Designing a minibinder against citrate lyase holo-[acyl-carrier protein] synthase

How can a small protein cover a surface where greasy side chains, a tyrosine, acidic groups and exposed backbone lie side by side? A helix and a neighbouring strand pose this problem in the target, citrate lyase holo-[acyl-carrier protein] synthase from Bacillota. All structures and binding effects here are computed, not measured in a laboratory.

Target sequence: MEELQVDNKLLKIILDSREARAEKQREILKNFPYTLISFTLNIPGAKKNSDLYSKIHEVGMEAILKSLYDSNKRIYYIKTYNYSTGPEGFISVDMDPLEAKKMMVKLEDMHELGRIFDVDVFDKNHNQINRSMLNLETRKCLICEKEARYCIRNRSHTYEALIERIEEIAHKYFSGKERL

Starting binder, 74 residues: MKELRRIVRGSKTVKQLIAELRKYAGDNLTVIGAKKDDLAFRVGTDYFFAERATPNRFRIINYSADGNEIDDDQ

Modelled complex:
Amino acid sequence: MEELQVDNKLLKIILDSREARAEKQREILKNFPYTLISFTLNIPGAKKNSDLYSKIHEVGMEAILKSLYDSNKRIYYIKTYNYSTGPEGFISVDMDPLEAKKMMVKLEDMHELGRIFDVDVFDKNHNQINRSMLNLETRKCLICEKEARYCIRNRSHTYEALIERIEEIAHKYFSGKERL
Amino acid sequence: MKELRRIVRGSKTVKQLIAELRKYAGDNLTVIGAKKDDLAFRVGTDYFFAERATPNRFRIINYSADGNEIDDDQ
Repeated sequence: MEELQVDNKLLKIILDSREARAEKQREILKNFPYTLISFTLNIPGAKKNSDLYSKIHEVGMEAILKSLYDSNKRIYYIKTYNYSTGPEGFISVDMDPLEAKKMMVKLEDMHELGRIFDVDVFDKNHNQINRSMLNLETRKCLICEKEARYCIRNRSHTYEALIERIEEIAHKYFSGKERL
Repeated sequence: MKELRRIVRGSKTVKQLIAELRKYAGDNLTVIGAKKDDLAFRVGTDYFFAERATPNRFRIINYSADGNEIDDDQ
């Protein structure tokens, strides 16, 4: 009986946000025909944004941009949106899209908040660059060392446990930075 | 925005530029990266790059939603 309690209105809002994001990606690529980085958060459940999640996204944007800046990559477009459906970031950069995906996967793997980051890379024709194209491992679960897809499909962890883990990781990160 | 350009144009070093930006923006300033002759930073929700234009001044590039690139310190 515990079916997903997403009503048709909420589902439509979520699907519309995904379509709007894809349209923004196409529009950016039309104006800036370079590699596009599209950054969102990997947050399960119905609550897709909060002050905490907005701050996590800002940290991720700074880390992405610092990686590009330190690598002397030419950036042509940067924009963020803080929607109720989740924060979104877009960066147009003059670099090889496979190189960009490798850099973003390294960031996701190494950053303290990186398991929460969801960094997509598109080439100038709007083709998504997948981890499998680079023979890279799939994304790991937030709670255990297994693939995230496996844990979600098998219901290994509740949404509440995943959200609690996200908030634990983030609060620990930000409490460490609050030390002046 | 107009004050931000004035600050960038009027600064001679990246260290001076950061100090003046901090006075202007306070806690709204985030330095993303700094090198001898360029700076990547954010003010509020807007991202900027400042790069050396002459020995005594920087020029600013704003990659905000408008997509405008400003290069008026030739």

Initially, the binder's strands surround target Tyr69 with Lys35, Asp38, Ala40 and Phe49. Binder Ile32 and Tyr47 meet target Leu65, while binder Arg42 pairs with target Glu58 and Glu62. From a loop, binder Tyr63 makes a backbone-to-backbone hydrogen bond with target Ile78. Each design modifies the best so far, the incumbent, and is compared with it.

1. What do A34E and Y47V do? Predicted affinity decreases sharply. On the binder's third strand, Val47 still meets target Leu65 and Ile78, and first-strand position 34 still only grazes target Tyr69. However, the binder loses backbone hydrogen bonds from Lys35 and Tyr63, so the smaller side chain may alter how it sits.

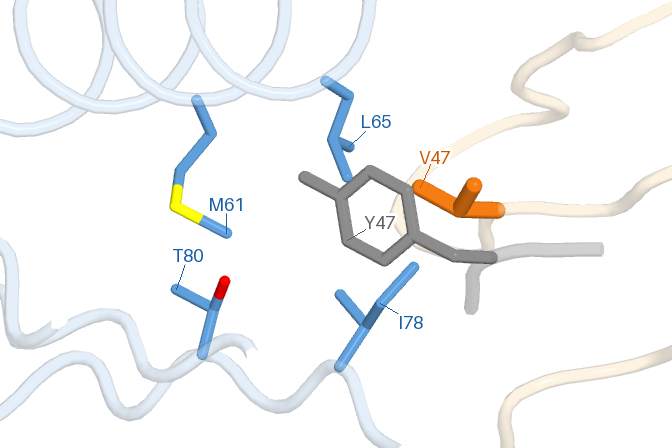
Y47V beside target Leu65 and Ile78, with the old side chain gray, the new one orange and target residues blue. Throughout, dashed lines are the polar contacts of just the one model drawn; the text follows the consensus of the predictions, so the two can differ.

2. How do I32K and G33A fare in the first strand? They bring a large predicted loss, and no reliable bound arrangement emerges. Binder Ile32 lies against target Leu65 and Lys66, where lysine would plausibly replace nonpolar contact with charge repulsion, although Ala33 could also contribute.

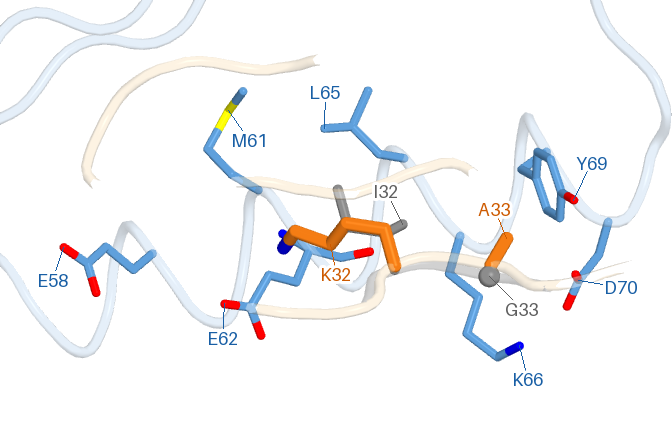
I32K and G33A laid onto the incumbent's pose, near target Leu65, Lys66 and Tyr69.

3. What follows from Y47M with E69V? This is a much poorer predicted binder. Its Met47 leaves target Ile78 and lies along target Glu58, Met61, Glu62 and Leu65. The binder shifts, losing its salt bridge to Glu58 and backbone bond to Ile78. Binder loop position 69 makes no lasting contact either way.

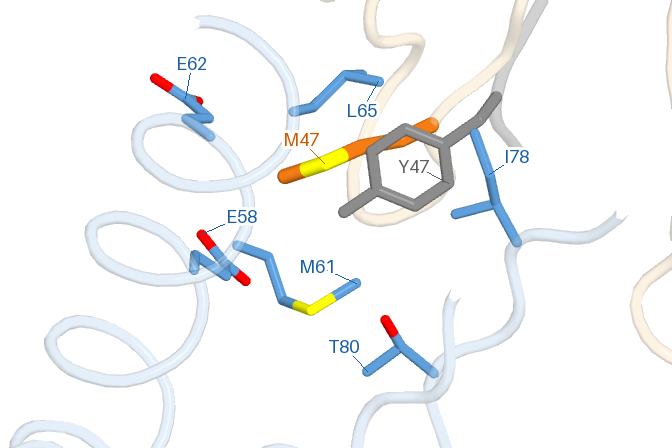
Y47M among target Glu58, Met61, Glu62, Leu65 and Ile78.

4. What about F49L and D66E? Predicted affinity increases, and both substitutions are carried forward. Third-strand Leu49 only brushes target Tyr69, against which phenylalanine rested, and loop position 66 has no steady partner. Binder Asn68 gains a hydrogen bond to the backbone of target Tyr76, which may help, but neither substitution can be credited alone.

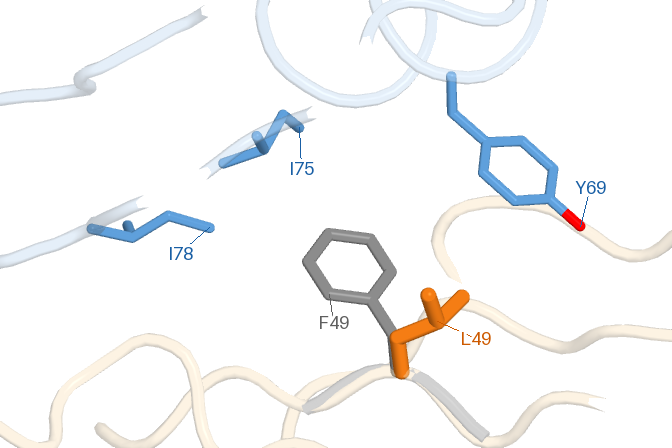
F49L near target Tyr69, Ile75 and Ile78.

5. How does the site take A34Y and A40Y? The predicted loss is large. On the binder's second strand, Tyr40 reaches beyond target Tyr69 to Leu65, Ile75 and Ile78, while binder Tyr34 hardly engages. Binder Lys35 loses its hydrogen bond to the Tyr69 backbone, suggesting that the added bulk disturbs polar contacts.

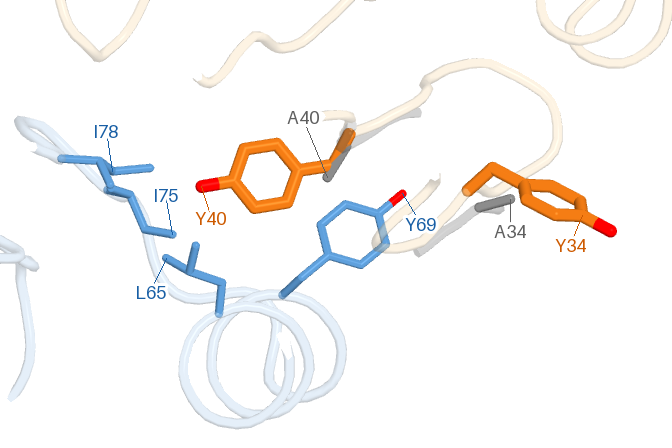
A40Y and A34Y with target Leu65, Tyr69, Ile75 and Ile78.

6. Where do L39Y and Y47R lead? Predicted affinity decreases steeply, and the binder cannot be placed with confidence. Its Leu39 only skims target Tyr69, so the likelier cause is a charge replacing the ring against target Leu65 and Ile78.

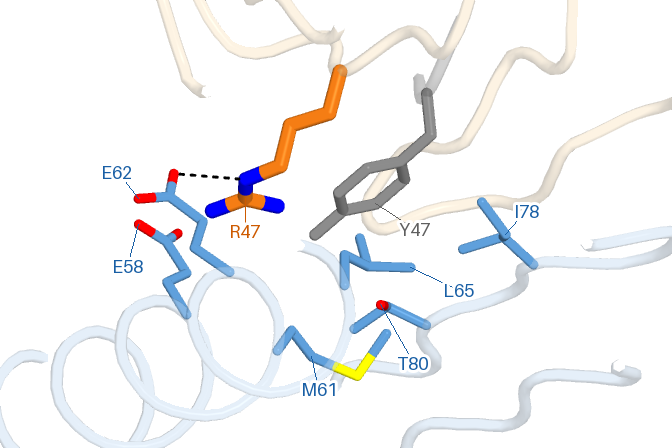
Y47R near target Glu58, Glu62, Leu65 and Ile78.

7. What comes of D38F and Y63R? The result is a far poorer predicted binder, with no dependable pose. Phenylalanine cannot reproduce the side-chain hydrogen bond from binder Asp38 to target Tyr69, and arginine probably suits target Ile75 and Ile78 less well than an uncharged ring.

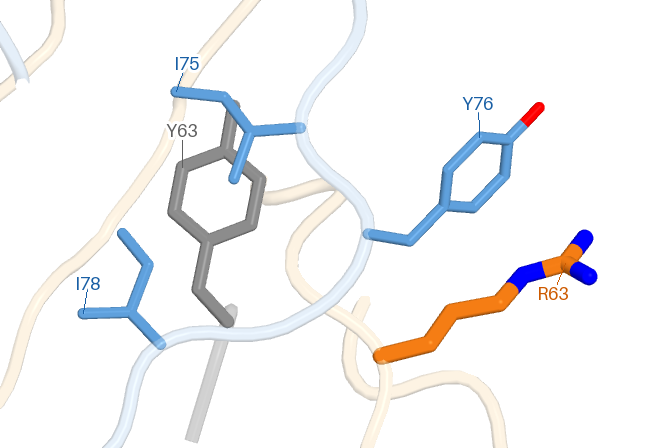
Y63R overlaid on the incumbent's pose, beside target Ile75, Tyr76 and Ile78.

8. What happens when I32L, A34I, K35R and L39K arrive together? A large predicted loss follows, and the docking is uncertain. In the incumbent, Lys35 hydrogen-bonds to target Tyr69 and Asn72. Arginine keeps the charge but may not fit that geometry; the four effects cannot be separated.

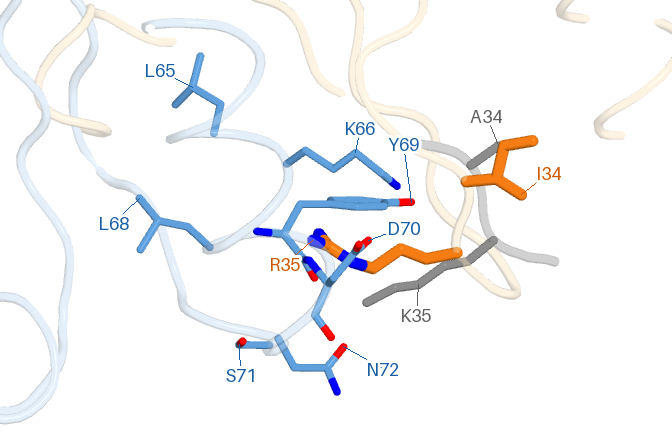
K35R and A34I superimposed on the incumbent's pose, near target Tyr69, Asp70 and Asn72.

9. How does Y47S pair with S64I? Predicted affinity decreases greatly. Binder Ser47 scarcely reaches target Leu65 and Ile78, while loop position 64 trades a hydrogen bond to the Ile78 backbone for contact with target Phe32. The binder shifts and loses its Tyr63 backbone bond too, apparently loosening its hold on the target strand.

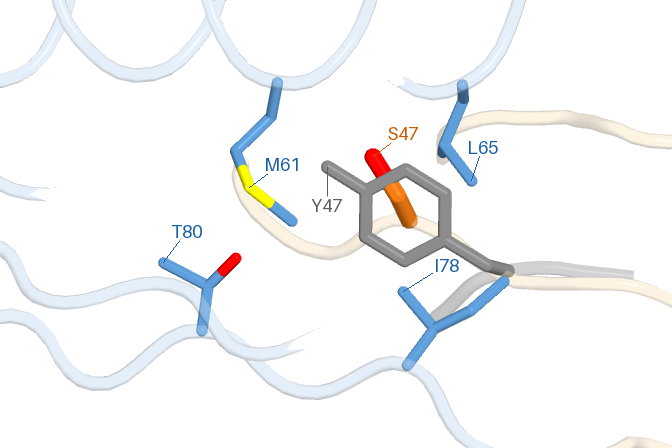
Y47S facing target Met61, Leu65, Ile78 and Thr80.

10. What is the effect of K35E and A40T? They make a much poorer predicted binder, whose position is unresolved. Glutamate's side chain cannot donate hydrogen bonds as lysine's does, which probably disrupts the network at target Tyr69 and Asn72. Threonine also adds a polar branch where alanine touched Tyr69.

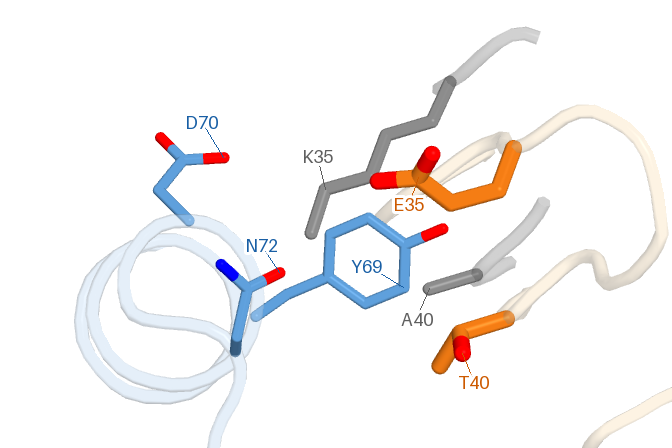
K35E and A40T around target Tyr69, Asp70 and Asn72.

11. Where do D38S and Y63L lead? They give a predicted gain and join the incumbent. Binder Ser38 keeps both hydrogen bonds to target Tyr69 with less packing. Binder Leu63 retains its contacts with target Ile75 and Ile78, including the backbone bond, and adds Tyr76. Either that contact or the removal of a charge could be responsible.

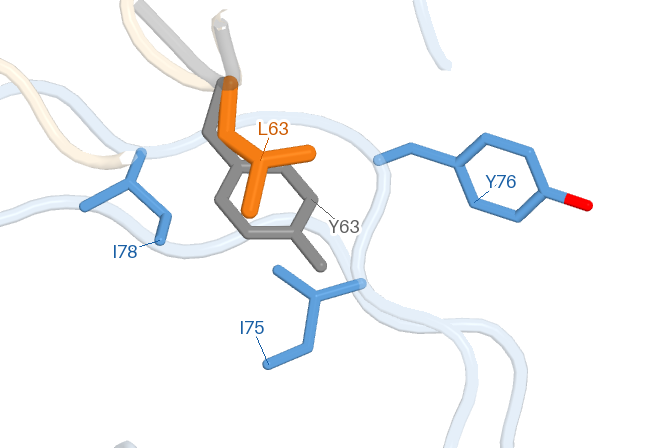
Y63L against target Ile75, Tyr76 and Ile78.

12. What do Y47F and E66I do? Predicted affinity decreases sharply. Binder Phe47 still covers target Leu65 and Ile78, and binder Ile66 rests on target Tyr77, which glutamate only brushed. Binder Leu63 loses target Tyr76, but the contacts do not explain so large a drop.

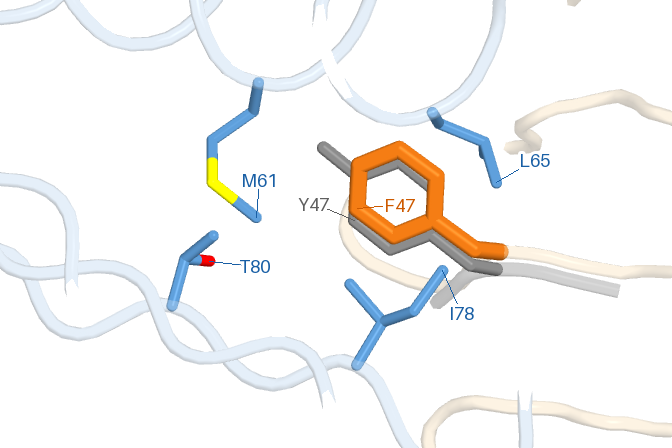
Y47F beside target Met61, Leu65, Ile78 and Thr80.

13. How do S38F and A40M fare? This is a poorer predicted binder, though by less than the earlier losses. Its Met40 touches target Ile75 as well as Tyr69, but its Phe38 keeps only the backbone hydrogen bond to Tyr69. Losing serine's bond may outweigh the extra packing.

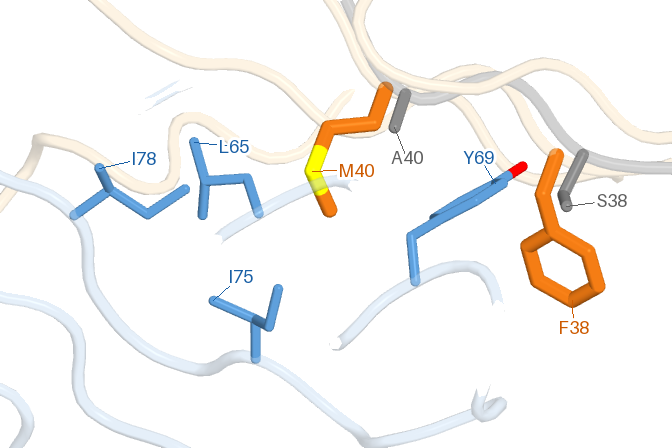
A40M and S38F near target Leu65, Tyr69 and Ile75.

14. What about G33S with A40V? The predicted loss is large. Where glycine hardly touched, binder Ser33 meets target Tyr69 and hydrogen-bonds to target Asp70, while binder Val40 stays against Tyr69. Yet binder Lys35 loses its backbone bond to Tyr69 and binder Leu63 leaves target Ile75, seemingly a costly exchange.

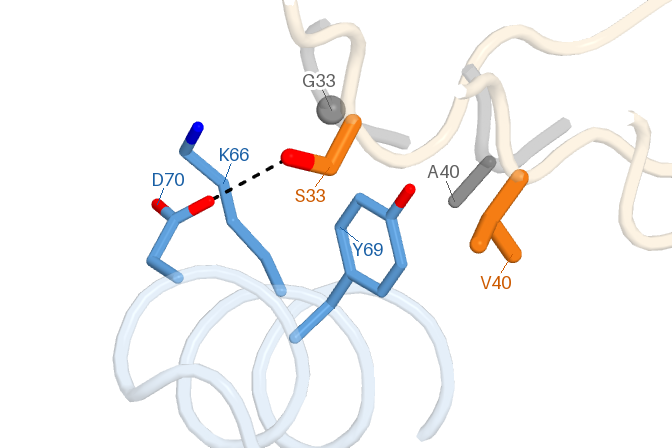
G33S and A40V with target Lys66, Tyr69 and Asp70.

15. What follows from A40L, V43I, I60Y and I61T? The design is a better predicted binder and becomes the incumbent. Its Leu40 lies against target Tyr69, as alanine did, while its strand positions 43, 60 and 61 have no stable target contact before or after. The contacts leave this gain unexplained.

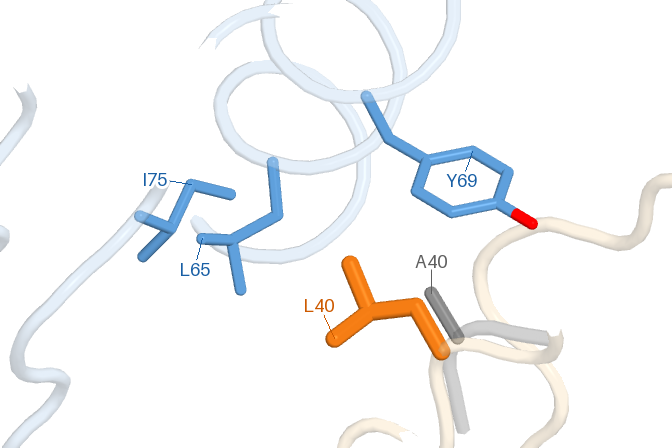
A40L beside target Leu65, Tyr69 and Ile75.

The best design overall is this last one, a far better predicted binder than the start. It carries D38S, A40L, V43I, F49L, I60Y, I61T, Y63L and D66E.

Final sequence: MKELRRIVRGSKTVKQLIAELRKYAGDNLTVIGAKKDSLLFRIGTDYFLAERATPNRFRYTNLSAEGNEIDDDQ

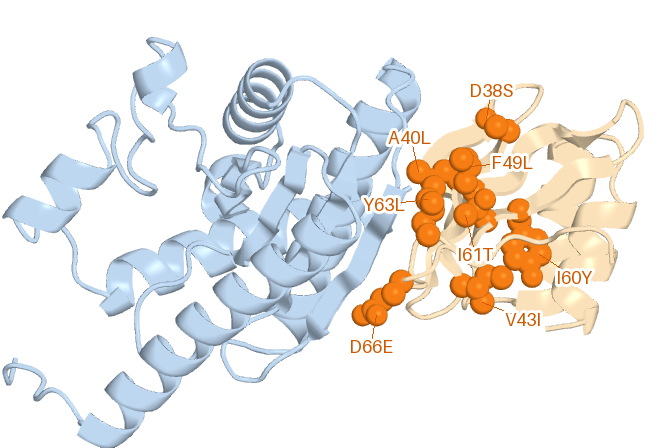
The final complex, with the target pale blue, the binder pale orange and side chains that differ from the start as orange spheres.

What does this target want? Around target Tyr69, the predictions favor a binder with Lys35, a small hydrogen-bonding residue at 38, and alanine or leucine at 40. Along the helix, they favor nonpolar Ile32 on the binder, with its Thr30 against target Glu62 and its Arg42 pairing with target Glu58 and Glu62. Binder Tyr47 spans target Leu65 and Ile78, and every design replacing it shows a large predicted loss. At the target strand, the preference is for leucine at binder position 63 and serine at 64, both hydrogen-bonded to the Ile78 backbone.

Because no substitution is tested alone, these preferences are inferences. The predictions disfavor positive charge at binder positions 32, 47 and 63, charge reversal at 35, and extra packing that costs the hydrogen bonds to target Tyr69 or Ile78.